# A minibinder on a DUF192 domain, side chain by side chain

The starting design is a 79-residue helical minibinder that lies across a loop and neighbouring strands of its target, a DUF192 domain-containing protein from a viral metagenome.

Target: MSAVKDGDKYTLRVGKGSRTTFQVKLAVSDEVKIRGLSGRRHMPWNEGLLFLYDSMAVQSMWMVDMMFALDIVWLNDWFEIVHITYNTPPCTTKPNCVSYDSKYKVKYAIEMNAGAAEDHGFTIGKTLYVII

Starting design: EKLKFYAINTDDLPFSPEEVKEYFKKNGLPPSPFMLSLIQYLGGDDEKQAEKAKKLRDELSRENPAYERFFRELERRLR

Predicted complex (target, then binder):
């Protein structure tokens, strides 16, 4: 949707009919996607950063200048979870930081606190729904 | 699966997530993550949410007119 922009907020339902919700802010521009959550000291347990990529492709992330560990939920263009990367530790040794690949073609990714993906019931095969 | 030997005509437009995806694939429409959520609210009982869903529908159709035919068929099915 071309009207979306950096910082737009959405509440997601984790699976059809689920009462479990999760809040995200959008990262659309290259600048915001590259910065990600770097430098942040903490984030609420039920909040994450939703990355919007230009195309369906295998994507990668690294944890440069992160201050806490992340779970990464990887999504295809229908908001289906195709892969989850758990507990990625911070990295301060640029350019030697490890990159974490989506493994499959994705259109979106959500970064959240390590442990939050399991706690909120994010599992491969579930579809996320936007609460309007 | 069973869906591969059924032709989907306009009177049987999909309402489940699987039916929406198949319609989009068959008609060459780009996927949209908001589409499945929007359909739930267009067919729902909450008037406030339905009005928000109608605004999103109109915005999507304005940005990509190819969605307009899909929405007309969906609304016919919701009647």
């Amino acid at each position: 949707m071309s009207a979306v922009k950096d910082g737009d907020k959405y509440t997601l339902r984790v699976g059809k009919g689920s009462r479990t919700t999760f809040q995200v802010k959008l990262a659309v521009s290259d600048e915001v996607k590259i910065r990600g959550l770097s430098g942040r000291r903490h984030m609420p347990w039920n909040e994450g950063l939703l990355f919007l990529y230009d195309s369906m492709a295998v994507q990668s992330m690294w944890m440069v200048d992160m201050m806490f560990a992340l779970d990464i939920v990887w999504l295809n263009d229908w908001f289906e979870i195709v892969h989850i990367t758990y507990n990625t530790p911070p990295c301060t040794t640029k350019p030697n930081c490890v990159s974490y690949d989506s493994k499959y073609k994705v259109k979106y990714a959500i970064e959240m606190n390590a442990g939050a993906a399991e706690d909120h019931g994010f599992t491969i095969g579930k579809t996320l729904y936007v609460i309007i | 699966e069973k869906l591969k030997f059924y032709a989907i005509n306009t009177d049987d437009l999909p309402f489940s997530p699987e039916e929406v995806k198949e319609y989009f694939k068959k008609n060459g429409l780009p996927p949209s993550p908001f589409m499945l959520s929007l359909i739930q609210y267009l067919g729902g009982d909450d008037e406030k949410q339905a009005e928000k869903a109608k605004k999103l529908r109109d915005e999507l159709s304005r940005e990509n007119p190819a969605y307009e035919r899909f929405f007309r068929e969906l609304e016919r099915r919701l009647r």

Binder helix 2 rests on the target's W78, helix 3 runs along target Y129 to I132, and helix 4 reaches both ends of the target chain. All structures and binding effects here are computed, not measured. Each candidate is compared with the reference, the best design so far. Changes are always in the binder.

## Helices 1 and 3

Q: N9, in helix 1, has no steady target contact. What does N9E do to the interaction?

A: Nothing notable; the predicted interaction holds. Glutamate makes no steady contact either, so the reference stays.

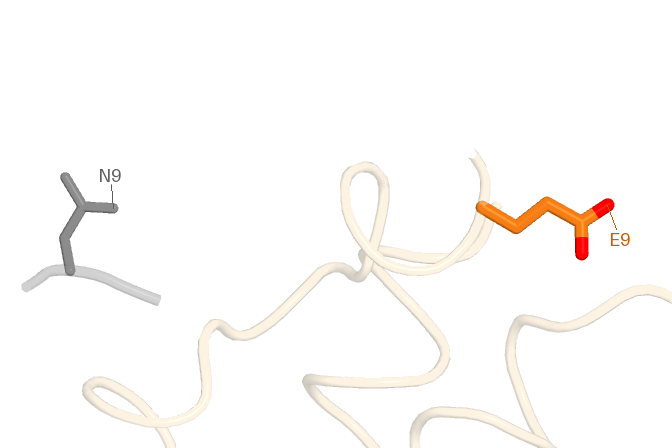
N9E, with no target residue close enough to draw; close-ups show old side chains in gray, new ones in orange and target residues in blue. Throughout, dashed lines are the polar contacts of just the one model drawn; the text goes by what most predictions agree on, which may be fewer bonds.

Q: S37, in helix 3, packs against target V130 and hydrogen-bonds to its backbone. What's the verdict on S37D?

A: Unfavourable, with weaker predicted binding. No reliable pose emerges. Aspartate cannot normally donate a hydrogen bond, and its charge is probably costly to bury.

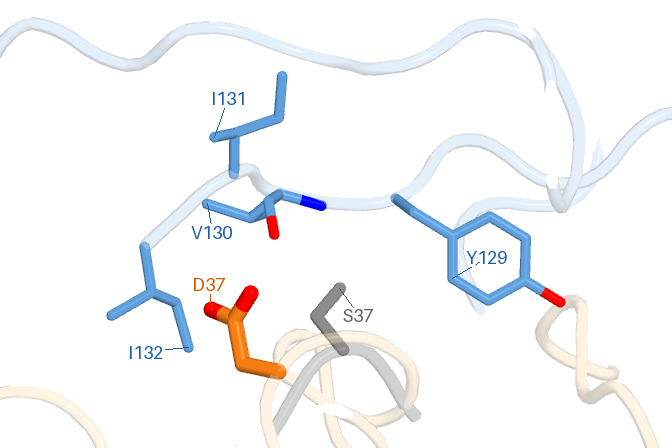
S37D beside target Y129, V130, I131 and I132, overlaid on the reference pose.

Q: Q40, also in helix 3, grazes target K16 and Y129. Does Q40R give the target a stronger partner?

A: No, a weaker one is predicted, with uncertain placement. A positive charge near K16 may be unwelcome.

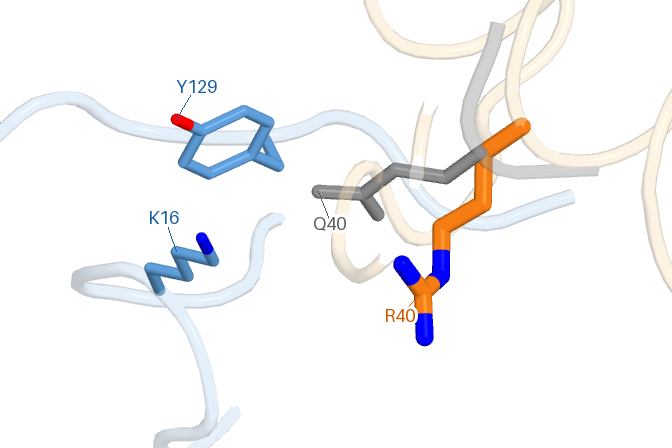
Q40R with target K16 and Y129.

Q: Should I expect Q40N, at the same lightly touching position, to leave binding intact?

A: Expect a change for the worse, again without a dependable pose. Asparagine is neutral, so charge cannot explain both results. Glutamine's particular reach may matter.

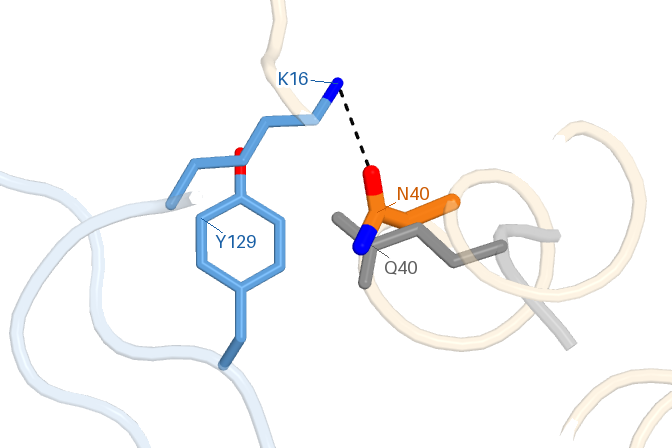
Q40N near target K16 and Y129.

## The loop before helix 3 and the helices beyond

Q: P31, in the loop, sits against target D77 and W78. What does P31R do to the interaction?

A: It loosens the modelled interaction and leaves the pose in doubt. Arginine could pair with D77 in principle, but may be too polar beside W78.

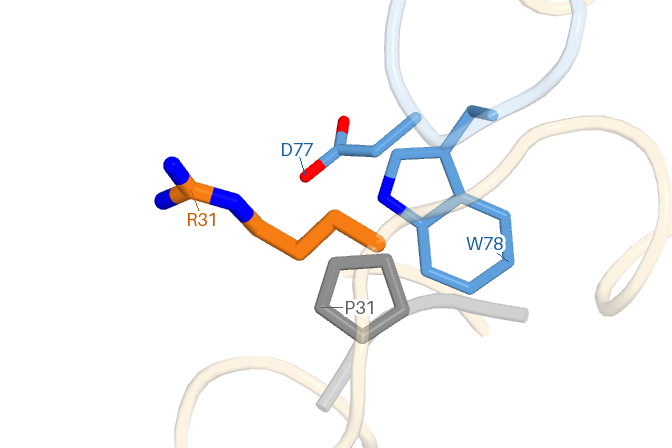
P31R with target D77 and W78, overlaid on the reference pose.

Q: L60, in helix 4, packs against target M1. What's the verdict on L60M?

A: Unfavourable: predicted binding weakens, and no clear placement emerges. Both side chains are hydrophobic, so leucine's branched shape may be the difference.

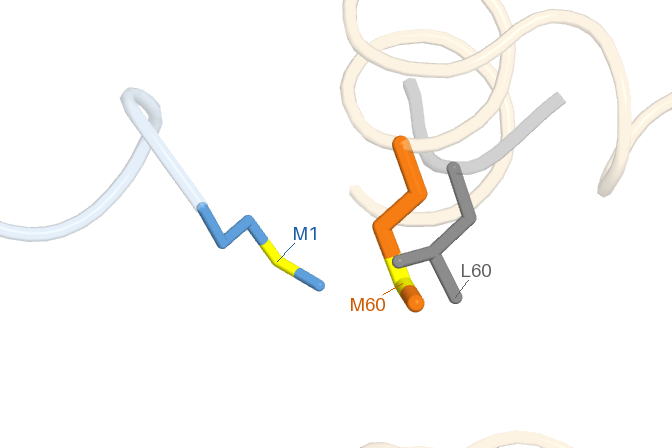
L60M beside target M1.

Q: S32, in the loop, only brushes target D77 and W78. Could you check whether S32W makes a stronger partner?

A: It makes a weaker one in the prediction, with no trustworthy pose. The large ring may not fit this turn.

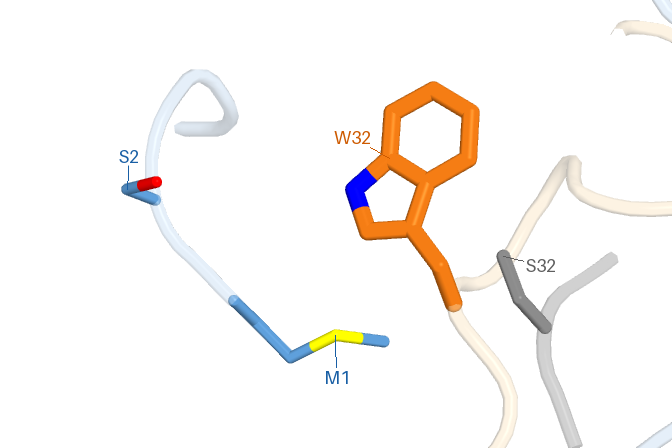
S32W with target M1 and S2.

Q: Should I expect the smaller S32V, at that same glancing contact, to alter binding?

A: Yes, expect it to worsen, with the pose unresolved. Serine often caps the start of a helix, and neither replacement could do that for helix 3.

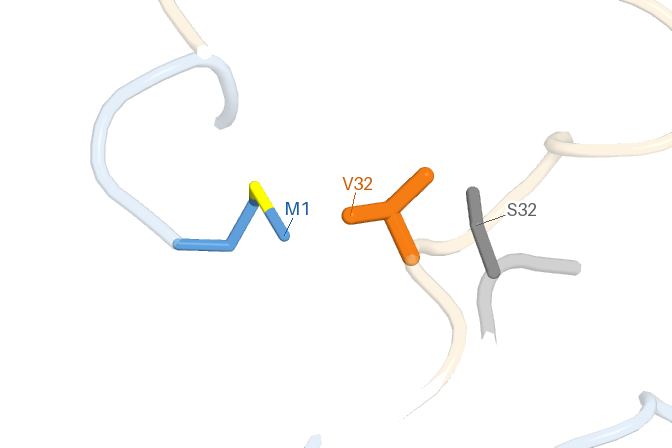
S32V with target M1.

Q: Back at S37 and its hydrogen bond to the target's V130 backbone, what does S37M do?

A: It loosens the predicted interaction, leaving no convincing pose. Like aspartate, methionine is larger and lacks a hydroxyl, which suggests a tight spot suited to serine.

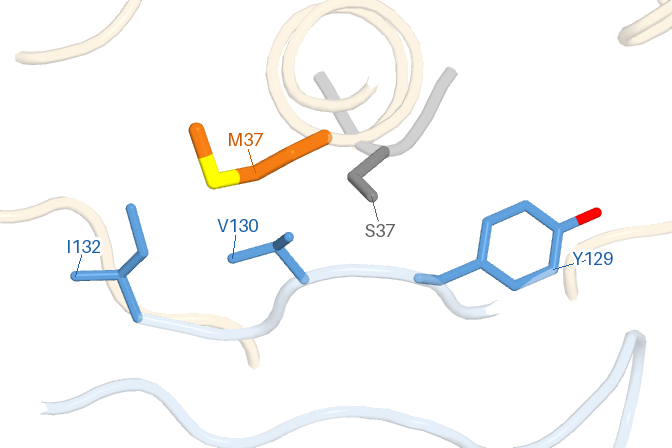
S37M beside target Y129, V130 and I132.

Q: L56, in helix 4, leans on target M1. What's the verdict on L56W?

A: Neutral. Predicted binding is about the same. Tryptophan keeps M1 and reaches target I132, while binder F34 picks up target F79. There seems to be room for bulk but no reward, and the reference stays.

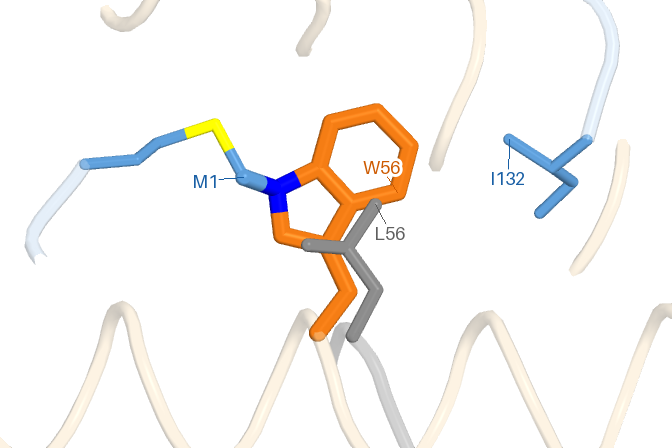
L56W with target M1 and I132.

Q: Does P31S, replacing the proline against target D77 and W78, make a stronger partner?

A: No, a weaker one is predicted, and its placement is unclear. Serine probably gives up nonpolar packing and loop stiffness with little in return.

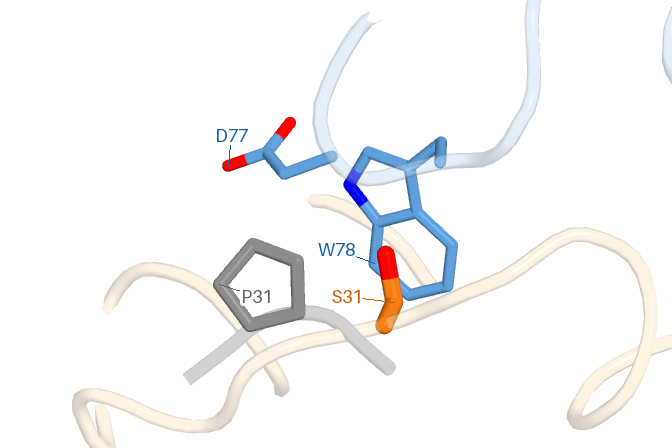
P31S with target D77 and W78, overlaid on the reference pose.

Q: Should I expect P31L, at that same contact, to leave binding intact or change it?

A: Expect a large change for the better. This candidate becomes the reference.

Leucine itself only skims target W78 and Y108, but the binder shifts. Its P17 now packs against W78, its D12 forms a salt bridge with target K16, and its K21 switches from target E80 to D77. Binder F24 loses W78, and binder F34 loses V130. The gain probably comes from this reseating. Since arginine and serine did not help, it seems to need a hydrophobic replacement, beyond simply removing proline.

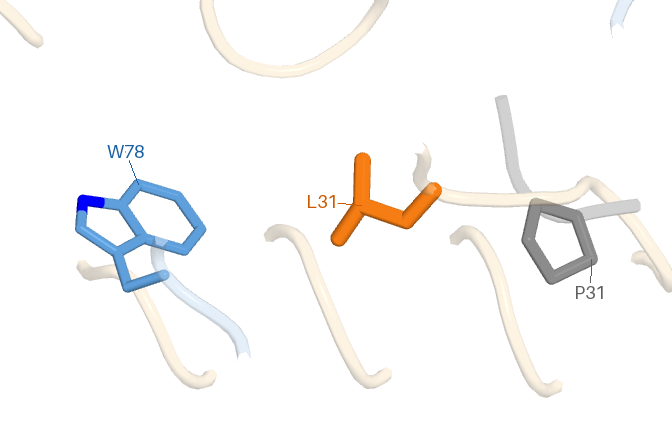
P31L beside target W78, with the old binder laid onto the new pose.

## Around W78 and the target's C-terminal strand

Q: P17, early in helix 2, now rests on target W78. What does P17I do to the interaction?

A: It loosens the predicted interaction sharply, and no reliable pose remains. Isoleucine branches close to the backbone, which may fit poorly between the helix and the ring.

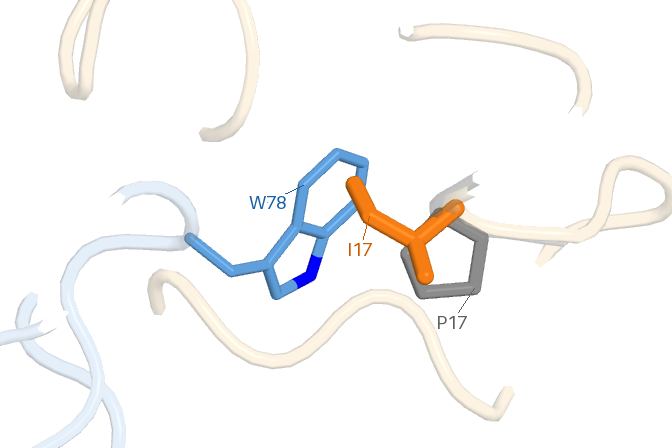
P17I with target W78, overlaid on the reference pose.

Q: T10, in helix 1, makes no lasting target contact. What's the verdict on T10N?

A: Favourable: predicted binding improves, and T10N joins P31L in the reference. Asparagine just touches target W78, and binder F34 gains packing against target M1. These modest differences do not clearly explain the gain.

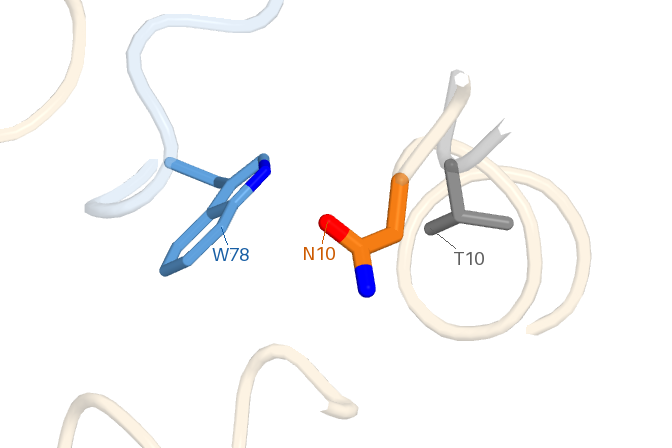
T10N near target W78.

Q: In this reference, L56 packs against target I132. Does L56K give the target a stronger partner?

A: No, a weaker one is predicted. Lysine holds no steady contact, and the pose shifts. Given that tryptophan was tolerated earlier, hydrophobic character seems to matter more here than size.

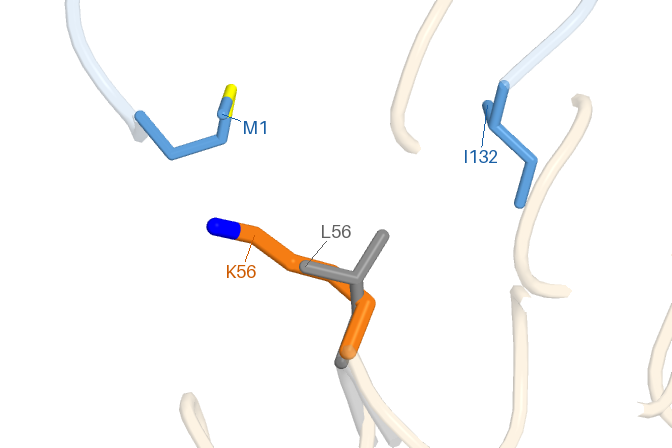
L56K with target M1 and I132.

Q: P33, at the start of helix 3, nestles against target Y10, F79 and Y108. Should I expect P33Q to leave binding intact?

A: No, expect it to get much worse, with no credible pose. Proline's compact ring suits an aromatic pocket, where a flexible, polar glutamine probably fits badly.

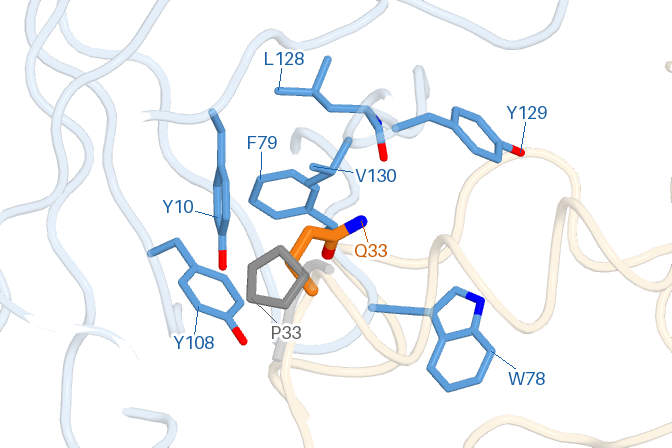
P33Q among target Y10, W78, F79, Y108, L128, Y129 and V130, overlaid on the reference pose.

Q: Returning to P17 and its contact with target W78, what does P17R do?

A: It tightens the predicted interaction and is carried into the reference. Arginine keeps the W78 packing and adds a salt bridge to target E80. Unlike isoleucine, it is slender near the backbone and has a charged tip, which likely lets it serve both neighbours.

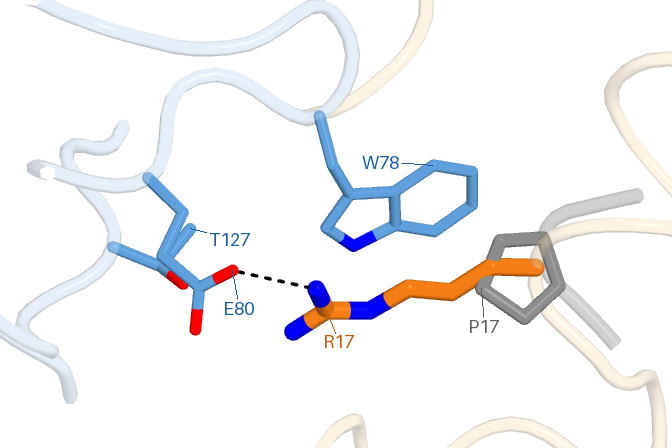
P17R with target W78, E80 and T127.

Q: Q49, in helix 4, packs against target I131 and hydrogen-bonds to the I132 backbone. What's the verdict on Q49E?

A: Strongly unfavourable, with much weaker predicted binding. Glutamate hardly reaches either residue, and binder L13 loses target W78. The change removes a hydrogen-bond donor and may put a negative charge near the target's terminal carboxylate.

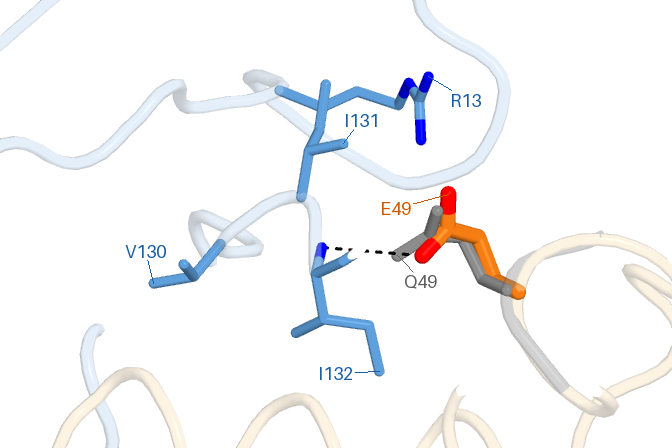
Q49E with target R13, V130, I131 and I132.

## What this target wants

The best design carries T10N+P17R+P31L. It is predicted to bind far better than the start, with a confidently modelled interface.

Final design: EKLKFYAINNDDLPFSREEVKEYFKKNGLPLSPFMLSLIQYLGGDDEKQAEKAKKLRDELSRENPAYERFFRELERRLR

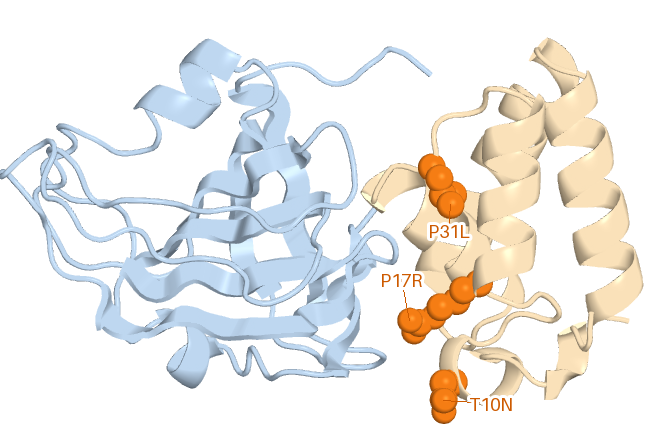
The final complex, with the target in pale blue, the binder in pale orange and changed side chains as orange spheres.

The predictions favor surrounding target W78, here with binder D11, L13, R17, V20, K21, L36 and Q40. Complementary charges line the rim: binder R17 pairs with target E80, K21 with D77, D12 with K16, and D46 with R13. Of these, only position 17 was varied.

The target's aromatic pocket favors compact P33, with binder F34 packed alongside. Its C-terminal strand takes backbone hydrogen bonds from binder S37, Y41, Q49 and K52, and favors a small hydroxyl at 37, a neutral amide at 49 and a hydrophobic side chain at 56. Leucine at 31 and asparagine at 10 are preferred despite touching little, and the original S32, Q40 and L60 beat the replacements tried.

The predictions argue against polar residues at 31 or 33, hydrophobic ones at 32, larger ones at 37, isoleucine at 17, glutamate at 49 and lysine at 56.